The binder covered a largely helical surface of its target, a DUF7793 domain-containing protein from Leeia. Aromatic and leucine side chains ran along this surface, with charged residues around them.

Target sequence: MRPRVWLGADGIVRVDHGNDPLITLEDIQWAVTRQQELADCPCPVIVFGSGRPSVPPEVKRYLSGPALCGVTSALAYVLEGWYLHHLFRLSLLYNRPQIPCFAFSNEPDAVAWLQRYLTPPARQAG

Starting minibinder, 93 residues: SLEELAKKLSPKDMKYIYDQIIDIMYPVMGEPVYKLLASNASDEEVRAFVNAFADKLIEIMAEKGSTPEEEKALKSYIEVLYLLMKEIVRRNN

Folding the sequences together gives this model.
Amino acid sequence: MRPRVWLGADGIVRVDHGNDPLITLEDIQWAVTRQQELADCPCPVIVFGSGRPSVPPEVKRYLSGPALCGVTSALAYVLEGWYLHHLFRLSLLYNRPQIPCFAFSNEPDAVAWLQRYLTPPARQAG
Amino acid sequence: SLEELAKKLSPKDMKYIYDQIIDIMYPVMGEPVYKLLASNASDEEVRAFVNAFADKLIEIMAEKGSTPEEEKALKSYIEVLYLLMKEIVRRNN
Repeated sequence: MRPRVWLGADGIVRVDHGNDPLITLEDIQWAVTRQQELADCPCPVIVFGSGRPSVPPEVKRYLSGPALCGVTSALAYVLEGWYLHHLFRLSLLYNRPQIPCFAFSNEPDAVAWLQRYLTPPARQAG
Repeated sequence: SLEELAKKLSPKDMKYIYDQIIDIMYPVMGEPVYKLLASNASDEEVRAFVNAFADKLIEIMAEKGSTPEEEKALKSYIEVLYLLMKEIVRRNN
């Protein structure tokens, strides 16, 4: 199922895969296309996955490769529950992405972490 | 406690967690991870297996240029992993 993709007022693109998603490569490629239509890239991204998201090995390889370089400045996963973001963080230590990437249990923490990757407003000295 | 929370996980949660643990550990540990999870291993045997995984992961992380912060964080992630694996083994017995 295609994710919802939108640009927040804070300049962060959000991607919501819904509940218990099986995330396919087509879903990711769709989300990247939507991101590029919505925002000046590179830009930071938050990905939501409620419940029990499934990420096949081919998707993990895609995300670990160069495909997001120049498109996504940093990628934050919001994975609710007490165990899932810990397991995901462990996976990220082993299978390191080429862009900054981290997992959180809530959106406010993800937004805070992404602040350093937002492009500063253009210099206003006119 | 986290151990008490693990005991309350639904069968659907436990199946999902099993699949995630295989996904994370199999590339490093191979077939022995299946054997451990299907066994009646003691808490100490589960801990030893998880520690062996952590030791190998530290080597992989060092080769990829890990930071001291990442290495320190590994301990907390490994503890969660241990608790979940212990619960899988407990439910098999």

The binder's first helix lay against target Trp82, its second stretched from target Arg52 to Tyr94, and its fourth and fifth covered the area around target Leu90 and Leu93. Each step made one mutation in the working design, the best binder up to that point, and was compared with it. All structures and binding effects here came from calculation, with none measured in an experiment.

## Step 1: Glu69Asp

Binder Glu69, in the fifth helix, had no lasting contact with the target. Shortening it to aspartate was predicted to be neutral, and the working design stayed as it was. Asp69 also made no steady contact, so there was apparently little to gain or lose.

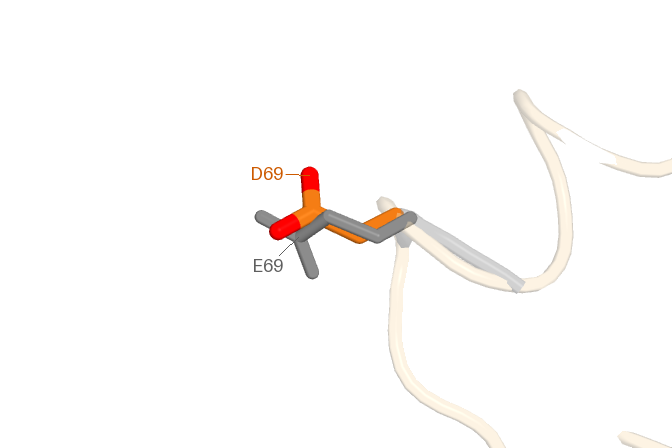
Glu69Asp, with no target residue near enough to draw; close-ups show the old side chain in gray, the new one in orange and target residues in blue. Each close-up shows one of several predicted models, with close polar atoms joined by dashes; the discussion ignores those that don't recur across predictions.

## Step 2: Ile17Glu

In the binder's second helix, Ile17 rested against target Tyr83. With glutamate there, predicted affinity held level, and isoleucine was retained. Glu17 still touched Tyr83, hydrogen-bonded to it and formed a salt bridge with target Arg52. However, binder Lys12 lost its salt bridge to target Asp20 and its contact with Arg52, so gains and losses may have cancelled.

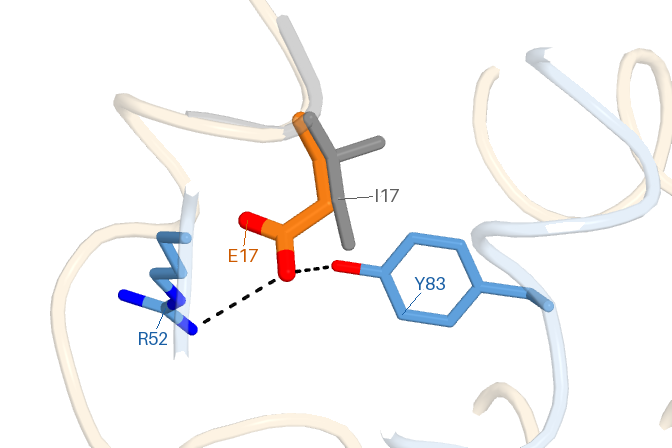
Ile17Glu with target Arg52 and Tyr83.

## Step 3: Met61Glu

Met61, in the binder's fourth helix, lay on target Leu93. The change to glutamate was predicted to be deleterious and was dropped. Glu61 kept that contact and paired with target Arg96, but binder Phe53 and Leu57 came away from target Leu90, and the Lys12 bridge to target Asp20 disappeared. A charge beside these leucines probably cost more in nonpolar packing than the new salt bridge repaid.

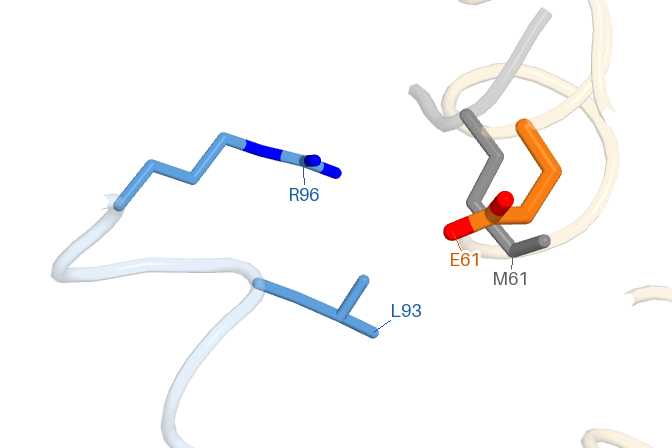
Met61Glu with target Leu93 and Arg96, the old binder superimposed on the new pose.

## Step 4: Tyr16Asp

Binder Tyr16, in the second helix, spread across target Arg52, Pro53 and Leu84 and hydrogen-bonded to the Pro53 backbone. Predicted affinity fell when it became aspartate, so tyrosine stayed. Of those partners, Asp16 reached only Arg52. A short, charged side chain likely could not cover the nonpolar surface of the proline and leucine, even with an opposite charge nearby.

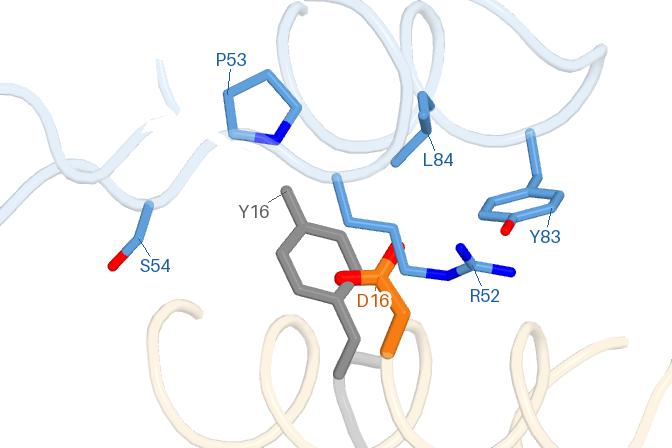
Tyr16Asp with target Arg52, Pro53, Ser54, Tyr83 and Leu84.

## Step 5: Ile60Met

Ile60 sat in the binder's fourth helix, against target Tyr94. The methionine variant was about equal by the score and was not adopted. Met60 leaned on the same ring, suggesting that a flexible nonpolar chain served about as well as a branched one.

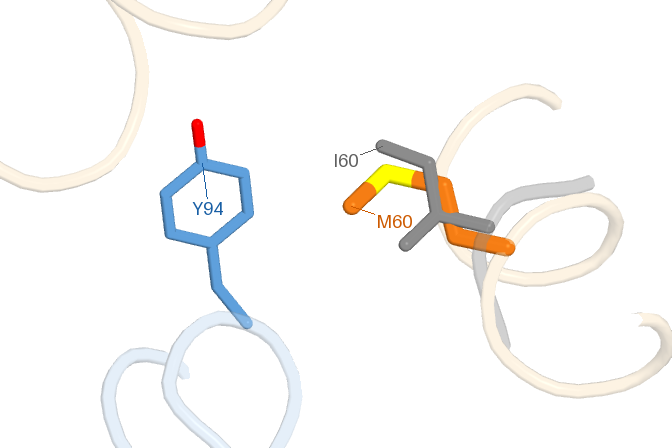
Ile60Met with target Tyr94.

## Step 6: Val50Ala

Binder Val50, also in the fourth helix, had no steady partner on the target. Trimming it to alanine left predicted affinity essentially unchanged, and valine remained. Ala50 was likewise out of contact. Binder Ile78 now touched target Leu90, perhaps through a small adjustment between helices, but this brought no evident benefit.

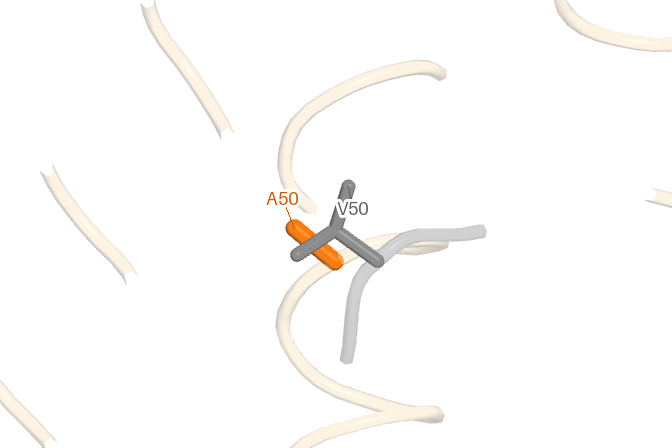
Val50Ala, with no target residue within drawing range.

## Step 7: Tyr16Val

This step replaced binder Tyr16, the ring over target Arg52, Pro53 and Leu84, with valine. The mutation was predicted to diminish binding and was set aside. Val16 touched Arg52 and Leu84 but lost Pro53 altogether, and binder Asp13 lost its salt bridge to Arg52. Together with the aspartate result, this suggested that the site needed a broad side chain and that nonpolar character alone was insufficient.

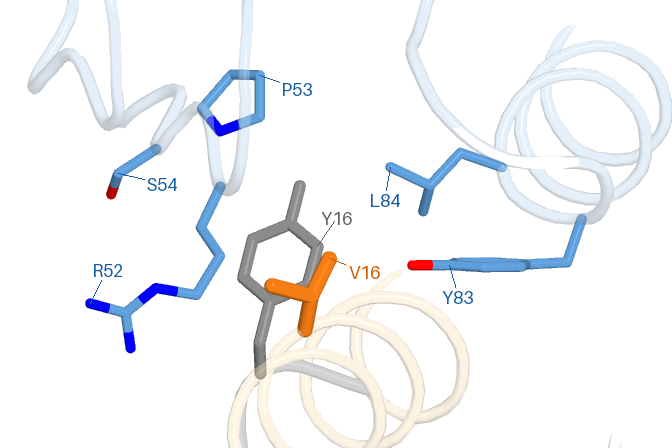
Tyr16Val with target Arg52, Pro53, Ser54, Tyr83 and Leu84.

## Step 8: Leu2Gln

Near the start of the binder's first helix, Leu2 touched target Trp82. Glutamine in its place was computed to be favorable, and this variant became the working design. Gln2 still lay against Trp82, while binder Leu9 lost contact with that ring. The contacts did not explain the gain. One possibility is that glutamine suited a partly exposed helix end, packing with its carbon chain while presenting its amide to water.

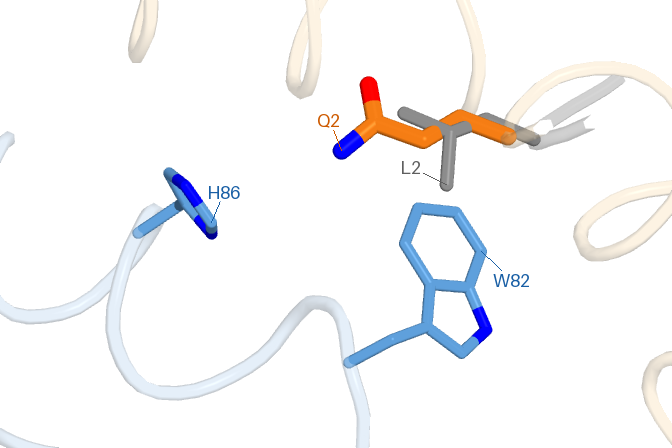
Leu2Gln with target Trp82 and His86.

## Step 9: Glu69Asp

Binder Glu69, still without a steady target contact, was changed to aspartate again, now alongside Gln2. The mutation was once more predicted to be neutral and was not kept. Asp69 found no partner either, consistent with a position that lay outside the interface in this design.

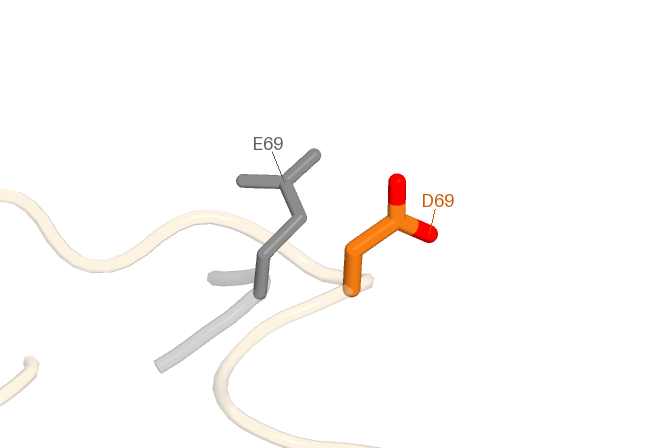
Glu69Asp, with no target residue close enough to show.

## Step 10: Leu5Trp

Leu5, a turn along the binder's first helix from Gln2, also packed against target Trp82. The tryptophan variant was inferior by the score, so leucine was retained. Trp5 touched Trp82, but neighboring Ala6 no longer did, and binder Ile60 lost contact with target Tyr94. The bulky indole may have crowded a site that smaller side chains already fitted, shifting how the binder sat.

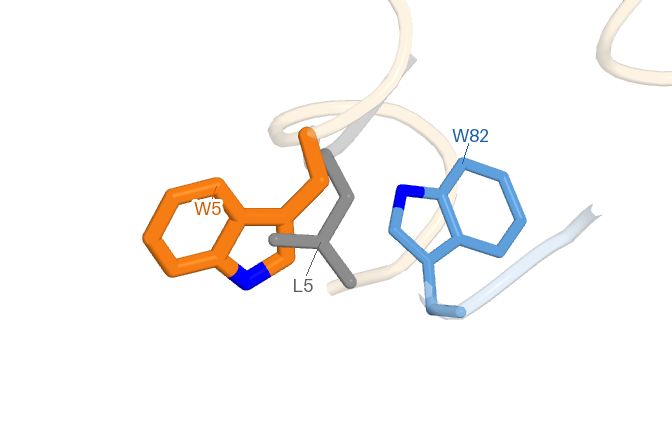
Leu5Trp with target Trp82.

## Step 11: Ala73Ser

Binder Ala73, in the fifth helix, made no persistent contact with the target. Serine was computed to be neither favorable nor unfavorable, and the working design kept alanine. The added hydroxyl found no steady target partner, which probably accounted for the lack of effect.

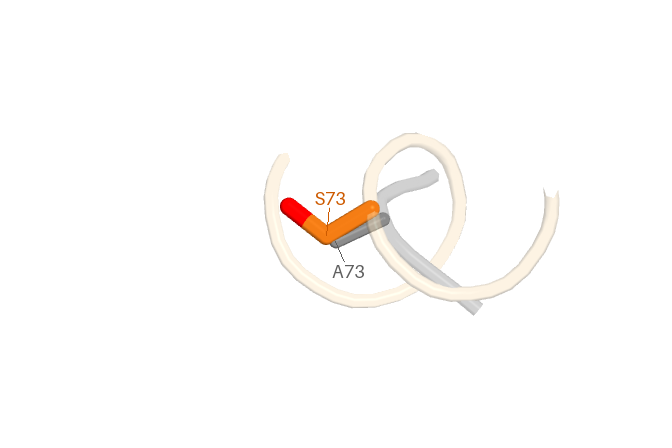
Ala73Ser, with no target residue near enough to appear.

## Step 12: Ile60His

Binder Ile60, resting on target Tyr94, was next exchanged for histidine. Predicted affinity hardly moved, and isoleucine stayed. His60 kept the packing and added a hydrogen bond to the Tyr94 backbone, while binder Leu57 gained contact with target Leu93. The new bond may only have offset the cost of taking a polar ring out of water. As with methionine, the tyrosine remained covered.

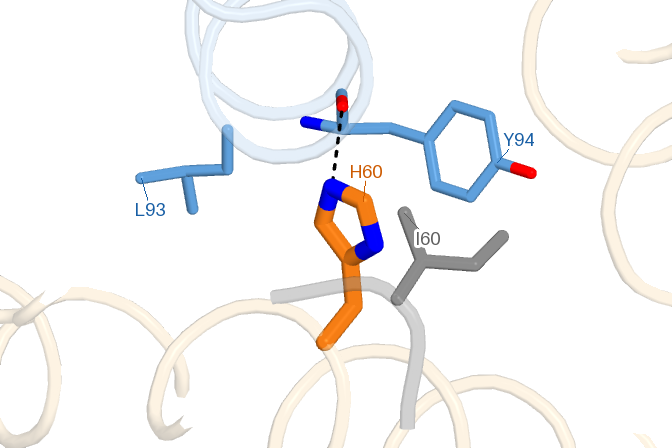
Ile60His with target Leu93 and Tyr94.

## Step 13: Tyr77Asp

Tyr77, in the binder's fifth helix, lay across target His86, Arg89, Leu90 and Leu93. Replacing it with aspartate was predicted to boost binding, and the mutation joined Gln2 in the working design.

Asp77 formed a salt bridge with Arg89 and a hydrogen bond with His86, and still touched Leu90. It no longer reached Leu93, but binder Leu57 moved from target Tyr94 onto that leucine. Binder Ile24 also gained target Ser91, and Leu9 regained target Trp82. The carboxylate likely complemented the arginine and histidine better than the ring had, and removing bulk may have let the helices settle closer.

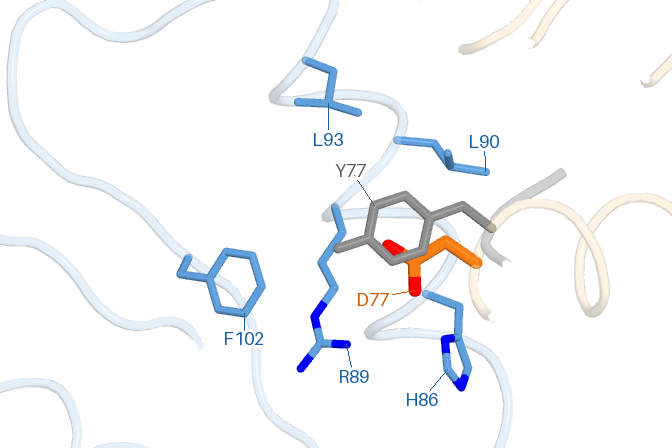
Tyr77Asp with target His86, Arg89, Leu90, Leu93 and Phe102.

## Step 14: Ile24Met

From the binder's second helix, Ile24 touched target Leu87, Leu90 and Ser91. Methionine was predicted to be neutral here and was not carried forward. Met24 kept Leu90 and Ser91 but lost Leu87, while binder Leu57 picked up Leu90. The nonpolar packing seemed to have been redistributed with little net change.

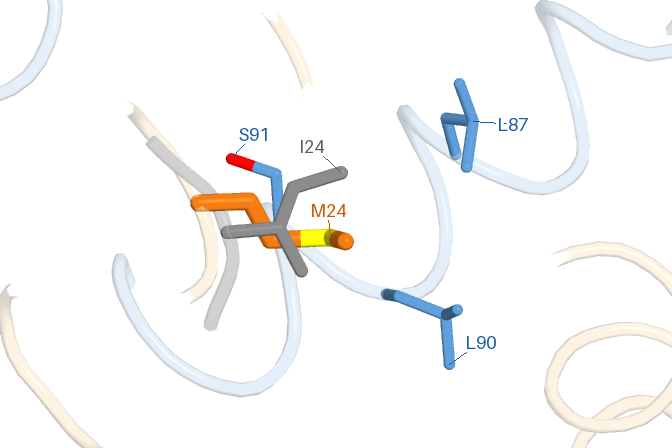
Ile24Met with target Leu87, Leu90 and Ser91.

## Step 15: Ile17Met

Binder Ile17, against target Tyr83, was changed to methionine. The two designs were comparable by the score, so the working design stood. Met17 maintained the Tyr83 contact, although binder Leu9 slipped off target Trp82. Isoleucine, glutamate and methionine had all reached the tyrosine, suggesting that this position tolerated varied chemistry.

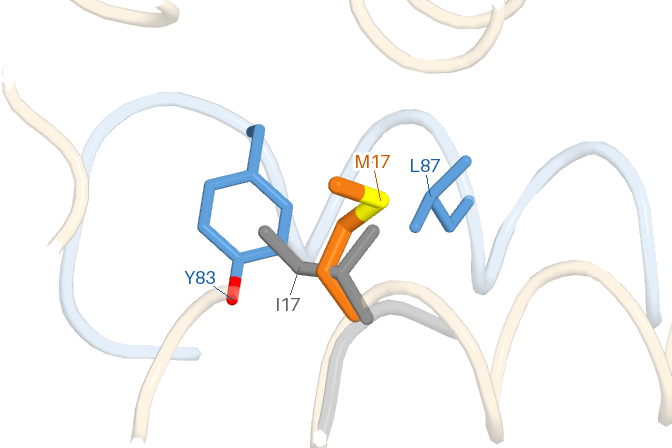
Ile17Met with target Tyr83 and Leu87.

## Step 16: Tyr16Phe

Phenylalanine removed just the hydroxyl from binder Tyr16, which covered target Arg52, Pro53 and Leu84 and bonded to the Pro53 backbone. Predicted affinity stayed about the same, and tyrosine was kept. Phe16 preserved all the packing without the hydrogen bond. Set beside the aspartate and valine results, this pointed to the aromatic ring as the important feature, with the hydroxyl adding little.

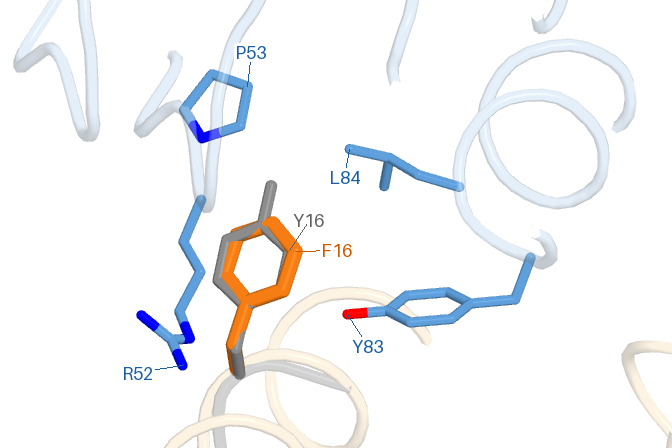
Tyr16Phe with target Arg52, Pro53, Tyr83 and Leu84.

## Step 17: Leu84Asp

The binder's own Leu84, in its fifth helix, nestled among target Trp82, Tyr83 and Leu87. Aspartate there was computed to be unfavorable and was discarded. Asp84 touched and hydrogen-bonded to Tyr83 but lost the other partners, and binder Gln2 and Ala6 also came off Trp82. A charge in this hydrophobic cluster probably loosened the packing around the tryptophan. Unlike position 77, this site gave the carboxylate no positively charged partner.

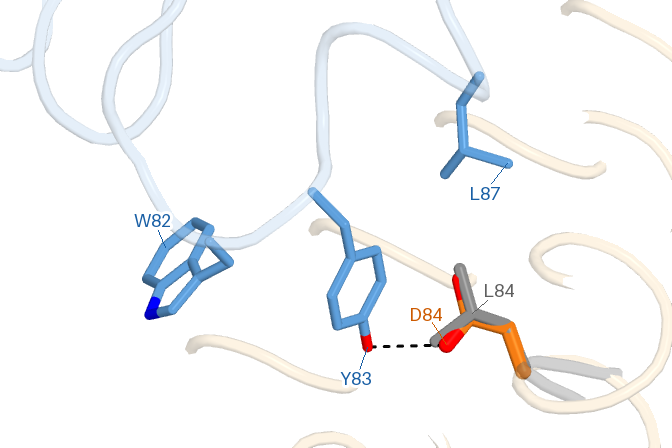
Binder Leu84Asp with target Trp82, Tyr83 and Leu87.

## Step 18: Asp13Glu

Binder Asp13, early in the second helix, formed a salt bridge with target Arg52. Lengthening it to glutamate was predicted to have no appreciable effect on binding, and aspartate remained. Glu13 held the bridge, packed against Arg52 and target Tyr83, and hydrogen-bonded to the latter. Binder Leu9 meanwhile lost both Trp82 and Tyr83 on the target, which may have offset the additions.

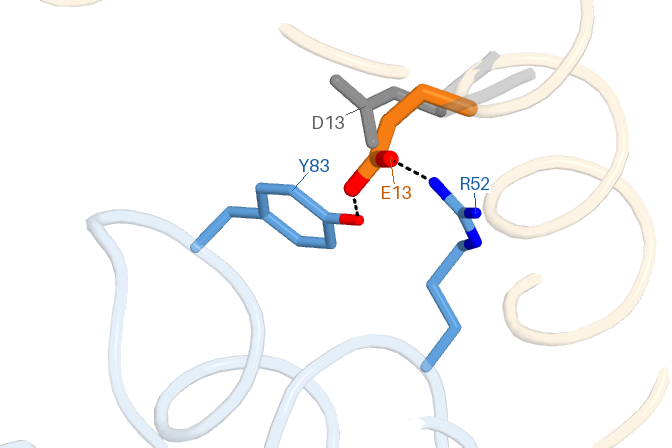
Asp13Glu with target Arg52 and Tyr83.

## Step 19: Gly65Gln

Gly65, in the loop between the binder's fourth and fifth helices, made a backbone hydrogen bond to target Arg96. Glutamine was predicted to be neutral, leaving the working design unchanged. Gln65 only grazed Arg96, and the bond was gone, suggesting that this peripheral interaction contributed little.

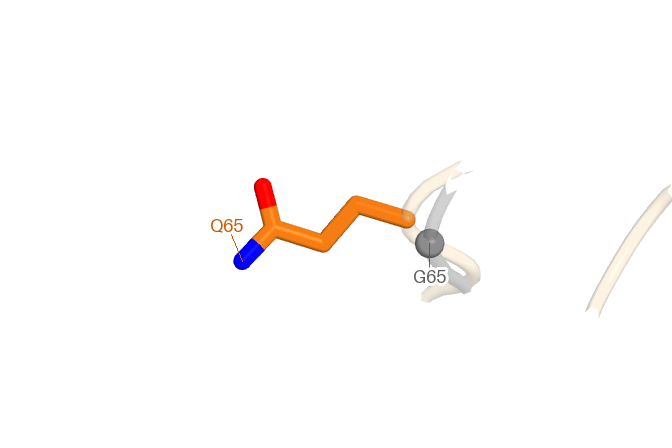
Gly65Gln, with no target residue close enough to be drawn.

## The final design

The best design overall carried Leu2Gln and Tyr77Asp. It was far superior to the starting binder by the score, and its interface was predicted with confidence.

Final sequence: SQEELAKKLSPKDMKYIYDQIIDIMYPVMGEPVYKLLASNASDEEVRAFVNAFADKLIEIMAEKGSTPEEEKALKSDIEVLYLLMKEIVRRNN

In this model, binder Glu69 packed against target Phe102 and Trp113 and formed a salt bridge with Arg116, while binder Ala73 touched target Arg89. Both positions had been mutated only before Tyr77Asp, when they lacked steady contacts, so their earlier tolerance may not apply to the final design.

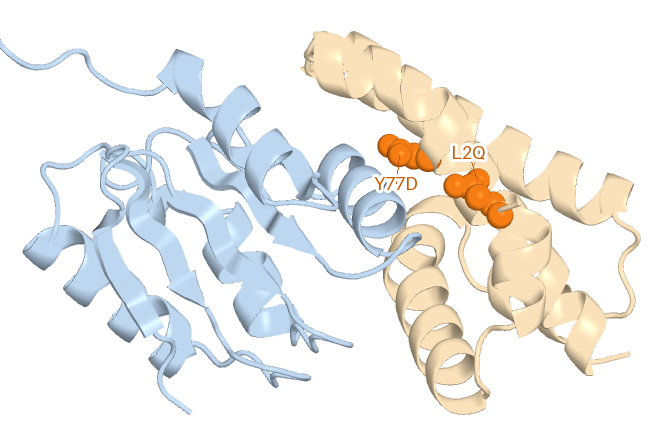
The final complex, with the target in pale blue, the binder in pale orange and the side chains that differ from the start as orange spheres.

## What the target wants from a binder

The predictions favored a nonpolar core with charges placed where the target could pair them. Binder position 16 called for an aromatic ring, tyrosine or phenylalanine, over target Arg52, Pro53 and Leu84. Binder Leu84 suited the cluster of target Trp82, Tyr83 and Leu87, and binder Met61 suited target Leu93. Around Trp82, glutamine was preferred to leucine at binder position 2, and leucine to tryptophan at position 5. At position 77, aspartate facing target His86 and Arg89 was favored over tyrosine.

Other contacting positions allowed more choice: either acidic residue at binder position 13, isoleucine or methionine at 24, and either nonpolar or polar side chains of moderate size at 17 and 60.

The predictions argued against shrinking the ring at binder position 16, adding bulk at 5, and placing acids at 61 or 84. A new salt bridge or hydrogen bond was not enough in itself, and it coincided with a predicted gain only at position 77, where the surrounding nonpolar packing largely survived.